An isoleucine on our target, a group 1 truncated hemoglobin, sits where two helices of an 87-residue minibinder meet the surface, and both lean on it. Everything I describe, structures and outcomes alike, is a computational prediction, and none of it comes from an assay.

Here is the target: MMTRWLRYSLLCVLTLSACATTQPRQTLYEELGGQPGIEALVETMLSRIADDPRIVEHFARVNIVMLNERLVQKFCHVADGPCPDTAKSMAQAHQHMAIREDDFNALVEDLNWAMDQRNIPRRTQNRLLARLAAMHGEIVNH

And here is the starting binder: MEMELTKEDEELLEKLRKEFPHLEPFFRLANYAKKKGRKLAYLLNVYQLFKLIYKKLKKKGDKLVEEVKKVVEKYEKYFNELEKEKQ

Predicted starting complex, target first:
Amino acid sequence: MMTRWLRYSLLCVLTLSACATTQPRQTLYEELGGQPGIEALVETMLSRIADDPRIVEHFARVNIVMLNERLVQKFCHVADGPCPDTAKSMAQAHQHMAIREDDFNALVEDLNWAMDQRNIPRRTQNRLLARLAAMHGEIVNH
Amino acid sequence: MEMELTKEDEELLEKLRKEFPHLEPFFRLANYAKKKGRKLAYLLNVYQLFKLIYKKLKKKGDKLVEEVKKVVEKYEKYFNELEKEKQ
Repeated sequence: MMTRWLRYSLLCVLTLSACATTQPRQTLYEELGGQPGIEALVETMLSRIADDPRIVEHFARVNIVMLNERLVQKFCHVADGPCPDTAKSMAQAHQHMAIREDDFNALVEDLNWAMDQRNIPRRTQNRLLARLAAMHGEIVNH
Repeated sequence: MEMELTKEDEELLEKLRKEFPHLEPFFRLANYAKKKGRKLAYLLNVYQLFKLIYKKLKKKGDKLVEEVKKVVEKYEKYFNELEKEKQ
């Protein structure tokens, strides 16, 4: 015959398990697959850009290896990854690239294509795009 | 002072391109610059590609590391001399 104390002990164990929401919310960085995932995304994006006559010239006239490194660092930072903010360096790079609003839209289209190719979930894609859109007015509209 | 990619360097670069498929976008963007007659941009990115590949080969202990190192040093000397002439 089970005692009242034994039944209370069983219920406490079950309620503790049900109340345990111990899983921390994933950063966007983790959802993108961390450093390797972001590197693969930028690689895929640059592959698409290489076939995009609207913007390929902007990328082909610069140090492409350095541009790749800066893109990876920027996505890592924007995604709350363990990367320092390089915003001052990116501001200086803007003068060199002379990116127009139409060119920015083409970049976003190529990024969207790359995220689809990498099978990044739509929710995760929208999180990244929302953060990048917040930067859009500060970079392009001036 | 003009520099050209030698046939030996081109053959080596093409061999390495096949070994490093994740670098394919860099090769395509560099080759676009070549196609458009942007010779200095092409050579700069060929140099940067050889540098990146050298680092990867060294990490792997690949037998090609010494051959690639020689090419990197050749291009590094060229770009250093070019930078001095601009001053």

That isoleucine is the target's Ile64. The binder's second helix lies across the target from Glu43 to Ala60, while its third meets the stretch from Val62 to Val65. Each design is made from the current lead and compared with it, beginning with the starting binder.

Lysine in place of Glu67, in the binder's fourth helix, does not appreciably alter the predicted association. Neither side chain keeps in touch with the target, which probably explains why reversing the charge matters so little. The lead stays.

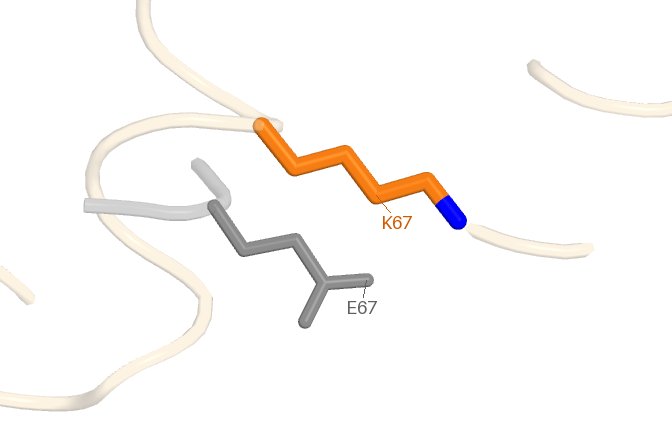
Lysine in place of Glu67, with no target residue near enough to draw; close-ups show old side chains gray, new ones orange and target residues blue. The close-ups each come from a single predicted structure, whose polar contacts are dashed; some don't hold up in repeat predictions, and the text doesn't count them.

With histidine in place of Arg28, in the second helix, the binder is predicted to bind far more loosely. Arginine hydrogen-bonds to the target's Ser47, rests against Ala50 and forms a salt bridge with Asp51. The mutant has no reliable docked arrangement. Histidine, shorter and mostly uncharged, presumably cannot sustain that bridge.

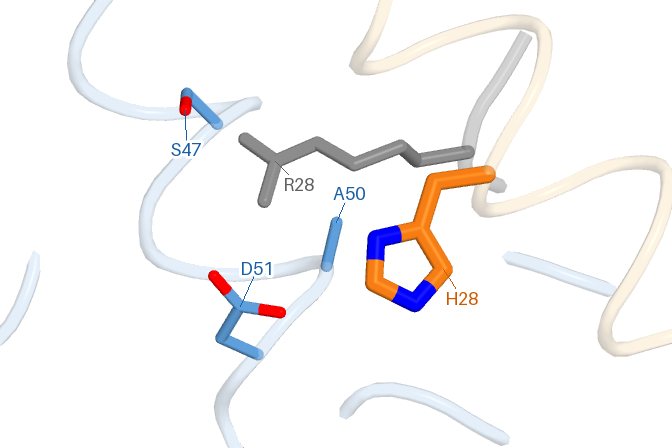
Histidine in place of Arg28, with target Ser47, Ala50 and Asp51.

Let's talk about tyrosine in place of Pro25 together with lysine in place of Leu29. The pair badly hurts predicted binding. Proline nestles against the target's Glu43, Leu46 and Ser47, and leucine covers Ala50 and Ile64; the mutant finds no convincing placement. Crowding or a buried charge could be responsible, and we cannot separate them.

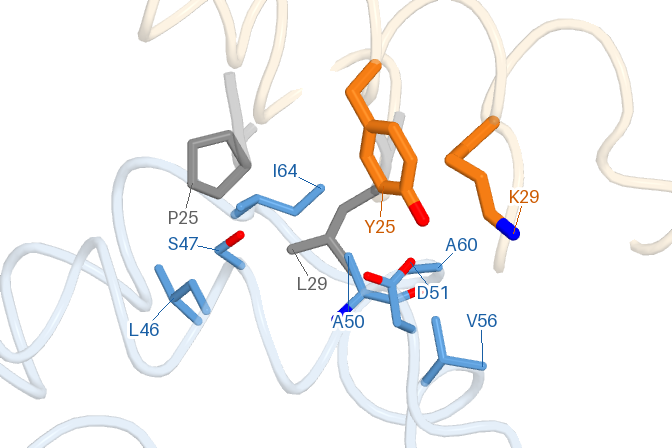
Tyrosine in place of Pro25 and lysine in place of Leu29, laid onto the earlier pose, with target Leu46, Ser47, Ala50 and Ile64.

Arginine in place of Asn45, in the third helix, leaves the modelled hold much looser. Asparagine lies against the target's Ile64 and hydrogen-bonds to the backbone of Val62 and Ile64. With arginine, the docking becomes uncertain. Backbone partners demand precise geometry, which a short amide likely supplies better than a long, charged chain.

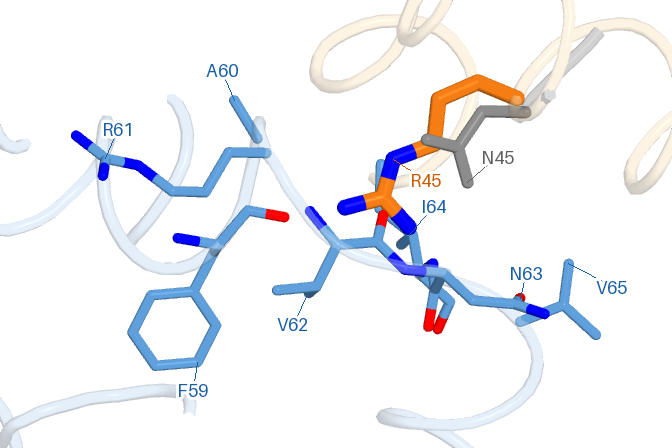
Arginine in place of Asn45, laid onto the earlier pose, with target Val62, Asn63 and Ile64.

Tyrosine in place of Arg28 greatly weakens the computed association. No dependable complex emerges to compare with arginine's contacts. Tyrosine can donate a hydrogen bond but offers the target's Asp51 no positive charge, so I suspect the same problem as with histidine.

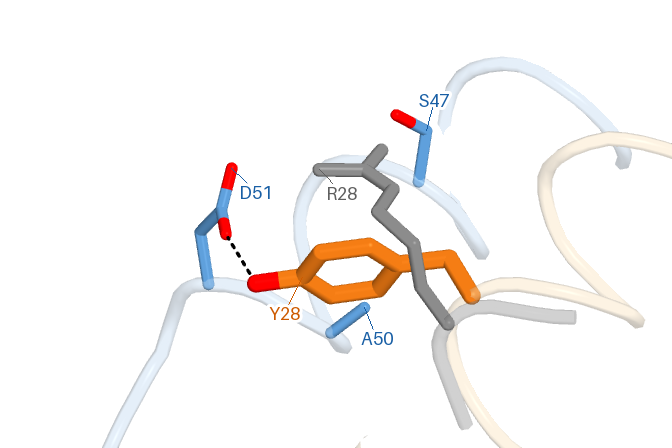
Tyrosine in place of Arg28, with target Ser47, Ala50 and Asp51.

Given glutamine in place of Leu29, the binder is expected to bind much more loosely. Where leucine settles between the target's Ala50 and Ile64, the glutamine design has no trustworthy fit. A polar amide probably gives up water here and gets little back.

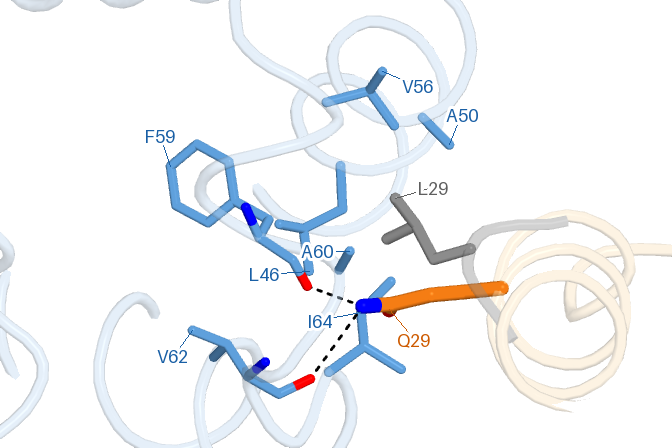
Glutamine in place of Leu29, with target Leu46, Ala50, Phe59 and Ile64.

Consider serine in place of Ala41, in the third helix. It hurts predicted binding. Both residues merely graze the target's Ala60 and Arg61, so the contacts don't explain the loss. We still have our starting lead.

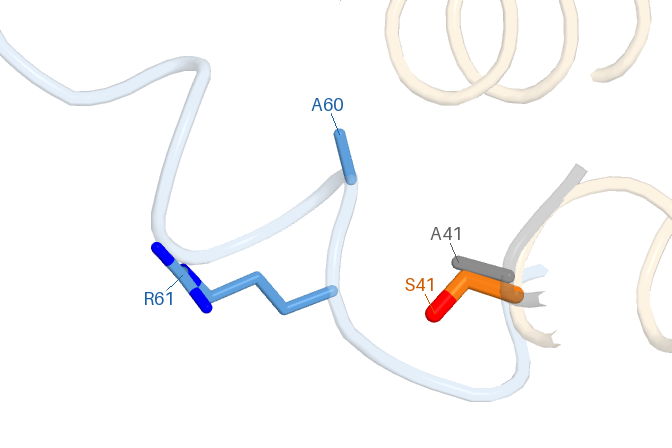
Serine in place of Ala41, with target Ala60 and Arg61.

Next door, glutamate in place of Leu40 leaves the predicted hold tighter. Neither residue makes lasting contact with the target, so the cause is unclear. A negative charge near the start of a helix can stabilize it, but that is conjecture here. This design becomes the current lead, and Glu40 carries forward.

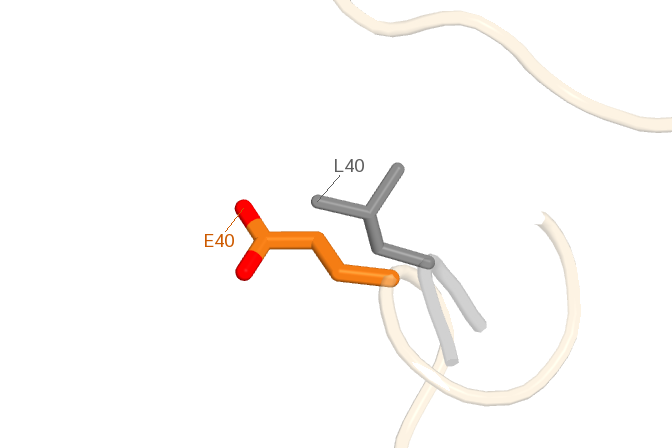
Glutamate in place of Leu40, with no target residue near enough to draw.

Relative to that lead, isoleucine in place of Arg28 sharply weakens the modelled association. Isoleucine still touches the target's Ala50, but the Ser47 hydrogen bonds and the Asp51 salt bridge disappear, and the binder's Pro25 slips off the target's Glu43. Nonpolar contact alone seems insufficient here.

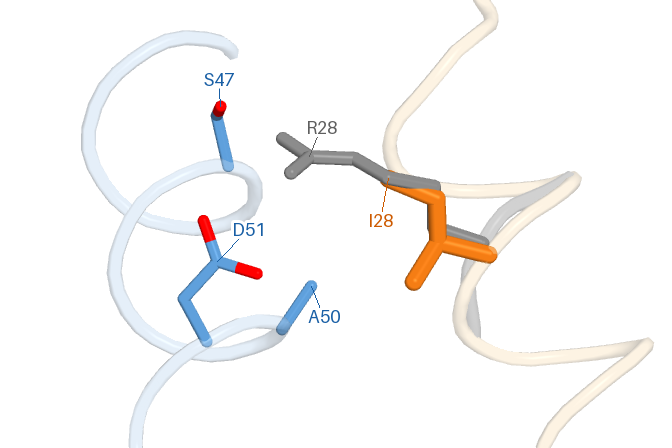
Isoleucine in place of Arg28, with target Ser47, Ala50 and Asp51.

With lysine in place of Arg28, the binder is predicted to bind about as well as the current lead. Lysine gives up the hydrogen bonds to the target's Ser47 while keeping the Ala50 contact and the Asp51 salt bridge. Set beside histidine, tyrosine and isoleucine, this suggests that a long, positive side chain is what counts. The lead keeps arginine.

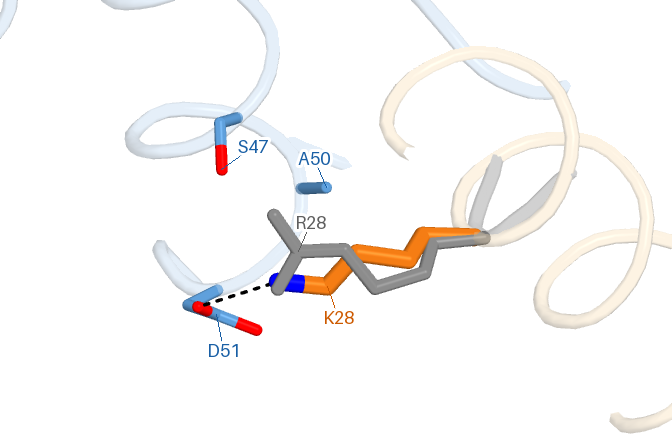
Lysine in place of Arg28, with target Ser47, Ala50 and Asp51.

Now take lysine in place of Arg28 along with glutamate in place of Tyr32. The combination hurts computed binding. Lysine behaves as before and was tolerated alone, which points to glutamate. Tyrosine spreads over the target's Val56, Glu57 and Ala60, whereas glutamate loses Glu57. It offers less nonpolar surface and may be repelled by that acid.

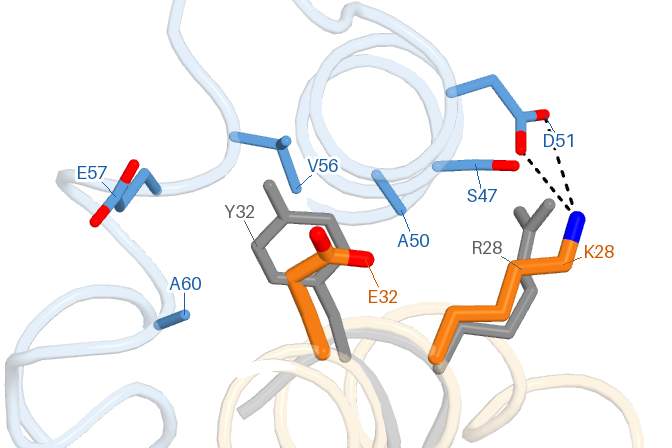
Lysine in place of Arg28 and glutamate in place of Tyr32, with target Asp51, Val56, Glu57 and Ala60.

Asparagine in place of His22 plus tyrosine in place of Ala33, both in the second helix, leaves the expected hold far looser. Histidine's hydrogen bond to the target's Glu43 dwindles to a glancing touch. Tyrosine, where alanine hardly reached Ala60, presses on that target residue and hydrogen-bonds to its backbone and that of Val56. Meanwhile the binder's Arg28 loses target Ala50, and its Tyr32 loses target Ala60. The new ring may displace its neighbors, though neither mutation is tested alone.

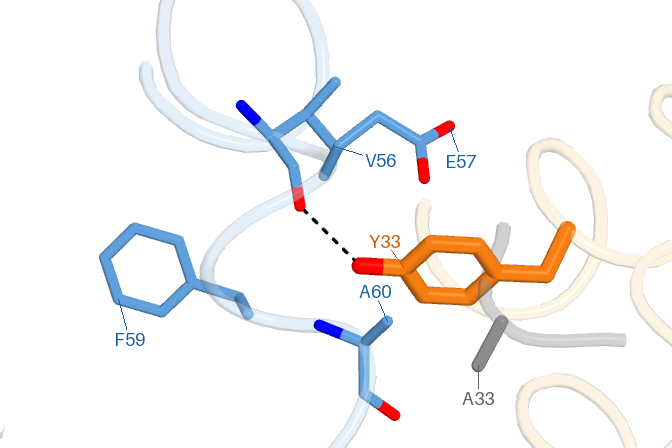
Tyrosine in place of Ala33, with target Val56, Glu57, Phe59 and Ala60.

Isoleucine in place of Leu29, with phenylalanine in place of Leu44, strengthens the predicted association. Isoleucine keeps the target's Ala50 and Ile64 and also reaches Leu46, Phe59 and Ala60. Phenylalanine, in the third helix, rests on the target's Asn63 as leucine did. Fuller filling of the nonpolar patch is an attractive explanation, but the credit belongs to the pair. Both enter the current lead.

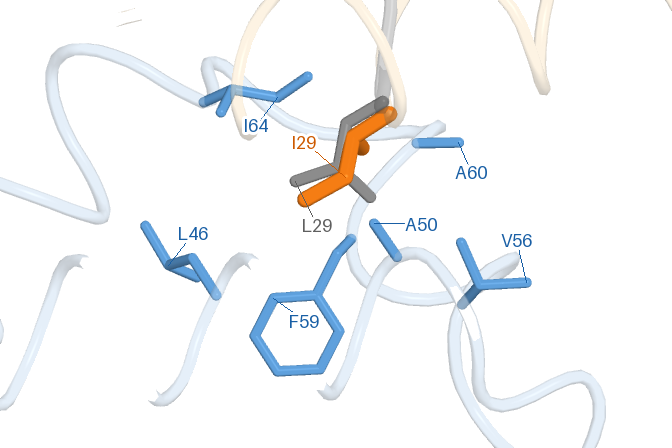
Isoleucine in place of Leu29, with target Leu46, Ala50, Phe59, Ala60 and Ile64.

With glycine in place of Pro25, the binder is modelled to bind more loosely. Proline's ring sits against the target's Leu46 and Ser47, which glycine only brushes. Hydrogen bonds from the binder's His22 to target Glu43 and from its Arg28 to target Ser47 also go. Lost surface and added flexibility could both contribute.

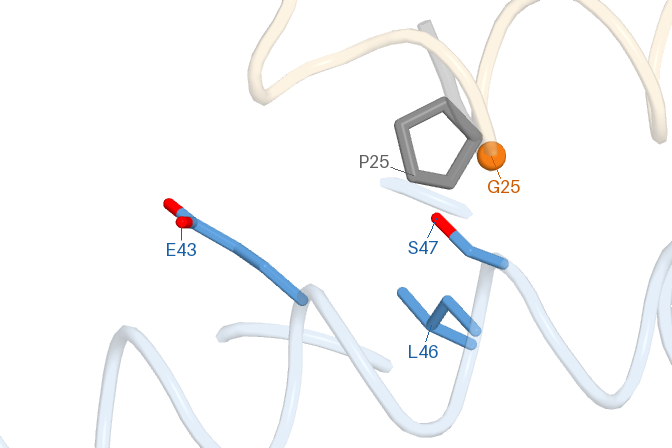
Glycine in place of Pro25, with target Glu43, Leu46 and Ser47.

What about glutamate in place of His22? It makes little difference to predicted binding. Histidine's hydrogen bond to the target's Glu43 goes, and glutamate scarcely meets that residue. This contact looks dispensable, which hints that tyrosine was the trouble in the earlier pairing with asparagine. The lead is unchanged.

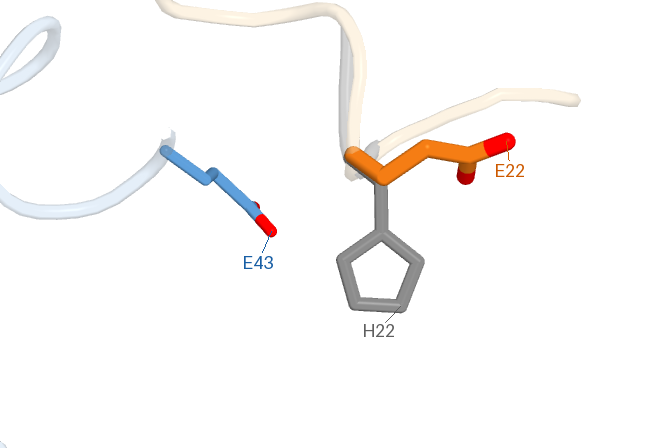
Glutamate in place of His22, with target Glu43.

Phenylalanine in place of Lys36, in the second helix, leaves the computed hold looser. Lysine only skirts the target's Glu57; phenylalanine lies against it, and the binder's Tyr32 loses its own contact there. Trading a positive charge for a greasy ring beside an acid is plausibly a poor exchange.

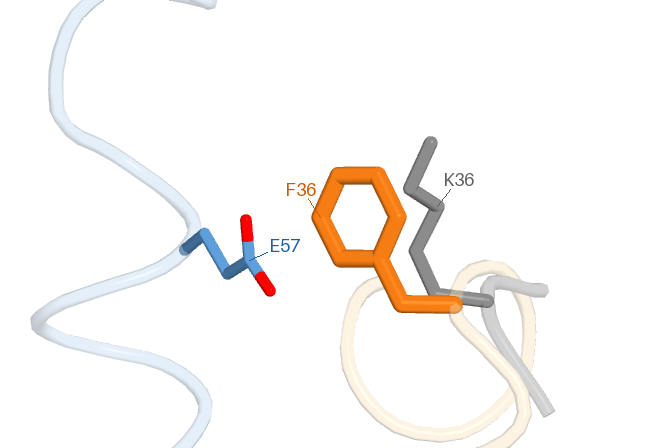
Phenylalanine in place of Lys36, with target Glu57.

Tyrosine in place of Ala30 weakens the predicted association. Alanine just reaches the target's Ile64, while tyrosine makes no sustained target contact, and the binder's Ile29 comes away from target Leu46. The extra bulk may disturb how the second helix sits.

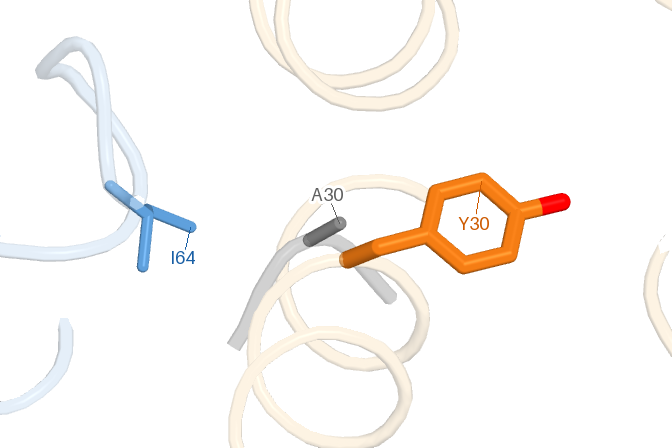
Tyrosine in place of Ala30, with target Ile64.

With leucine in place of Phe26, also in the second helix, the binder is expected to bind more tightly. Leucine gives up the target's Leu46, keeps Ile64 and Asn68, and gains Val65. The binder's Pro25 regains target Glu43, and its Leu49 now meets target Val65. The smaller side chain may let both helices settle better. This becomes the current lead.

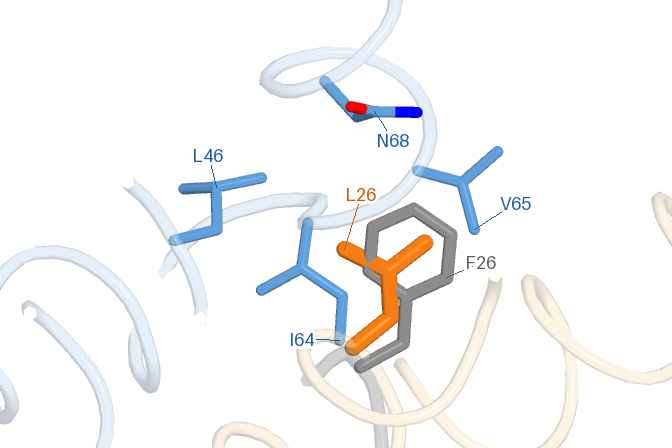
Leucine in place of Phe26, with target Leu46, Ile64, Val65 and Asn68.

Let's turn to valine in place of His22. It leaves predicted binding essentially unchanged. Valine touches the target's Glu43 without histidine's hydrogen bond, again suggesting that bond contributes little. The lead keeps histidine.

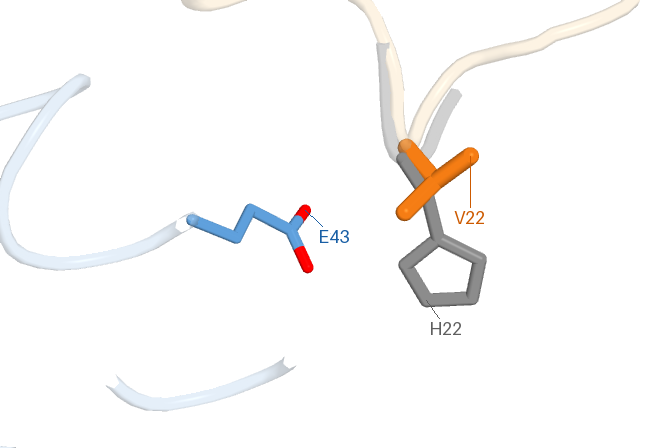
Valine in place of His22, with target Glu43.

The best design, then, carries leucine in place of Phe26, isoleucine in place of Leu29, glutamate in place of Leu40 and phenylalanine in place of Leu44. It is predicted to bind far better than the start, with a confidently modelled interface.

Here is its sequence: MEMELTKEDEELLEKLRKEFPHLEPLFRIANYAKKKGRKEAYLFNVYQLFKLIYKKLKKKGDKLVEEVKKVVEKYEKYFNELEKEKQ

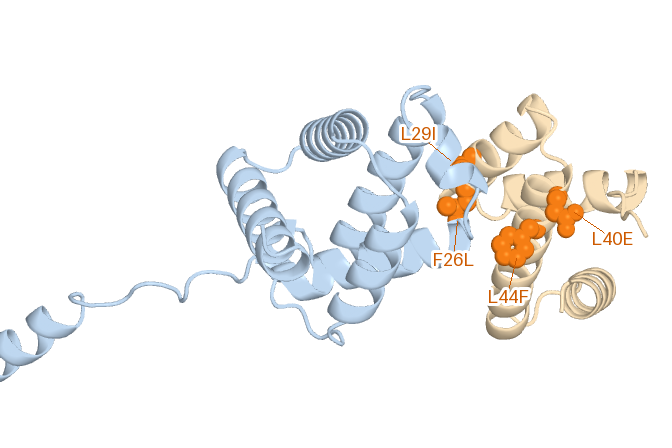
The whole final complex, with the target pale blue, the binder pale orange and side chains that differ from the start as orange spheres.

So what does this target want? The predictions favor aliphatic side chains over its nonpolar center: leucine at binder position 26, against target Ile64 and Val65, and isoleucine at 29, against target Leu46, Ala50, Phe59 and Ala60. That isoleucine was only tried alongside the binder's Phe44. They favor arginine or lysine at binder position 28 to pair with target Asp51, and asparagine at 45 to meet the target's backbone around Val62 and Ile64. The binder's Pro25 and Tyr32 are worth keeping beside that center, and its Glu40 helps without touching the target. Binder position 22 is forgiving.

On the binder, the predictions argue against polar side chains at 29, losing the positive charge at 28, glycine at 25, an acid at 32, arginine at 45 and serine at 41. They also discourage aromatic rings at 30, 36 and probably 33, even where a ring makes new contacts of its own.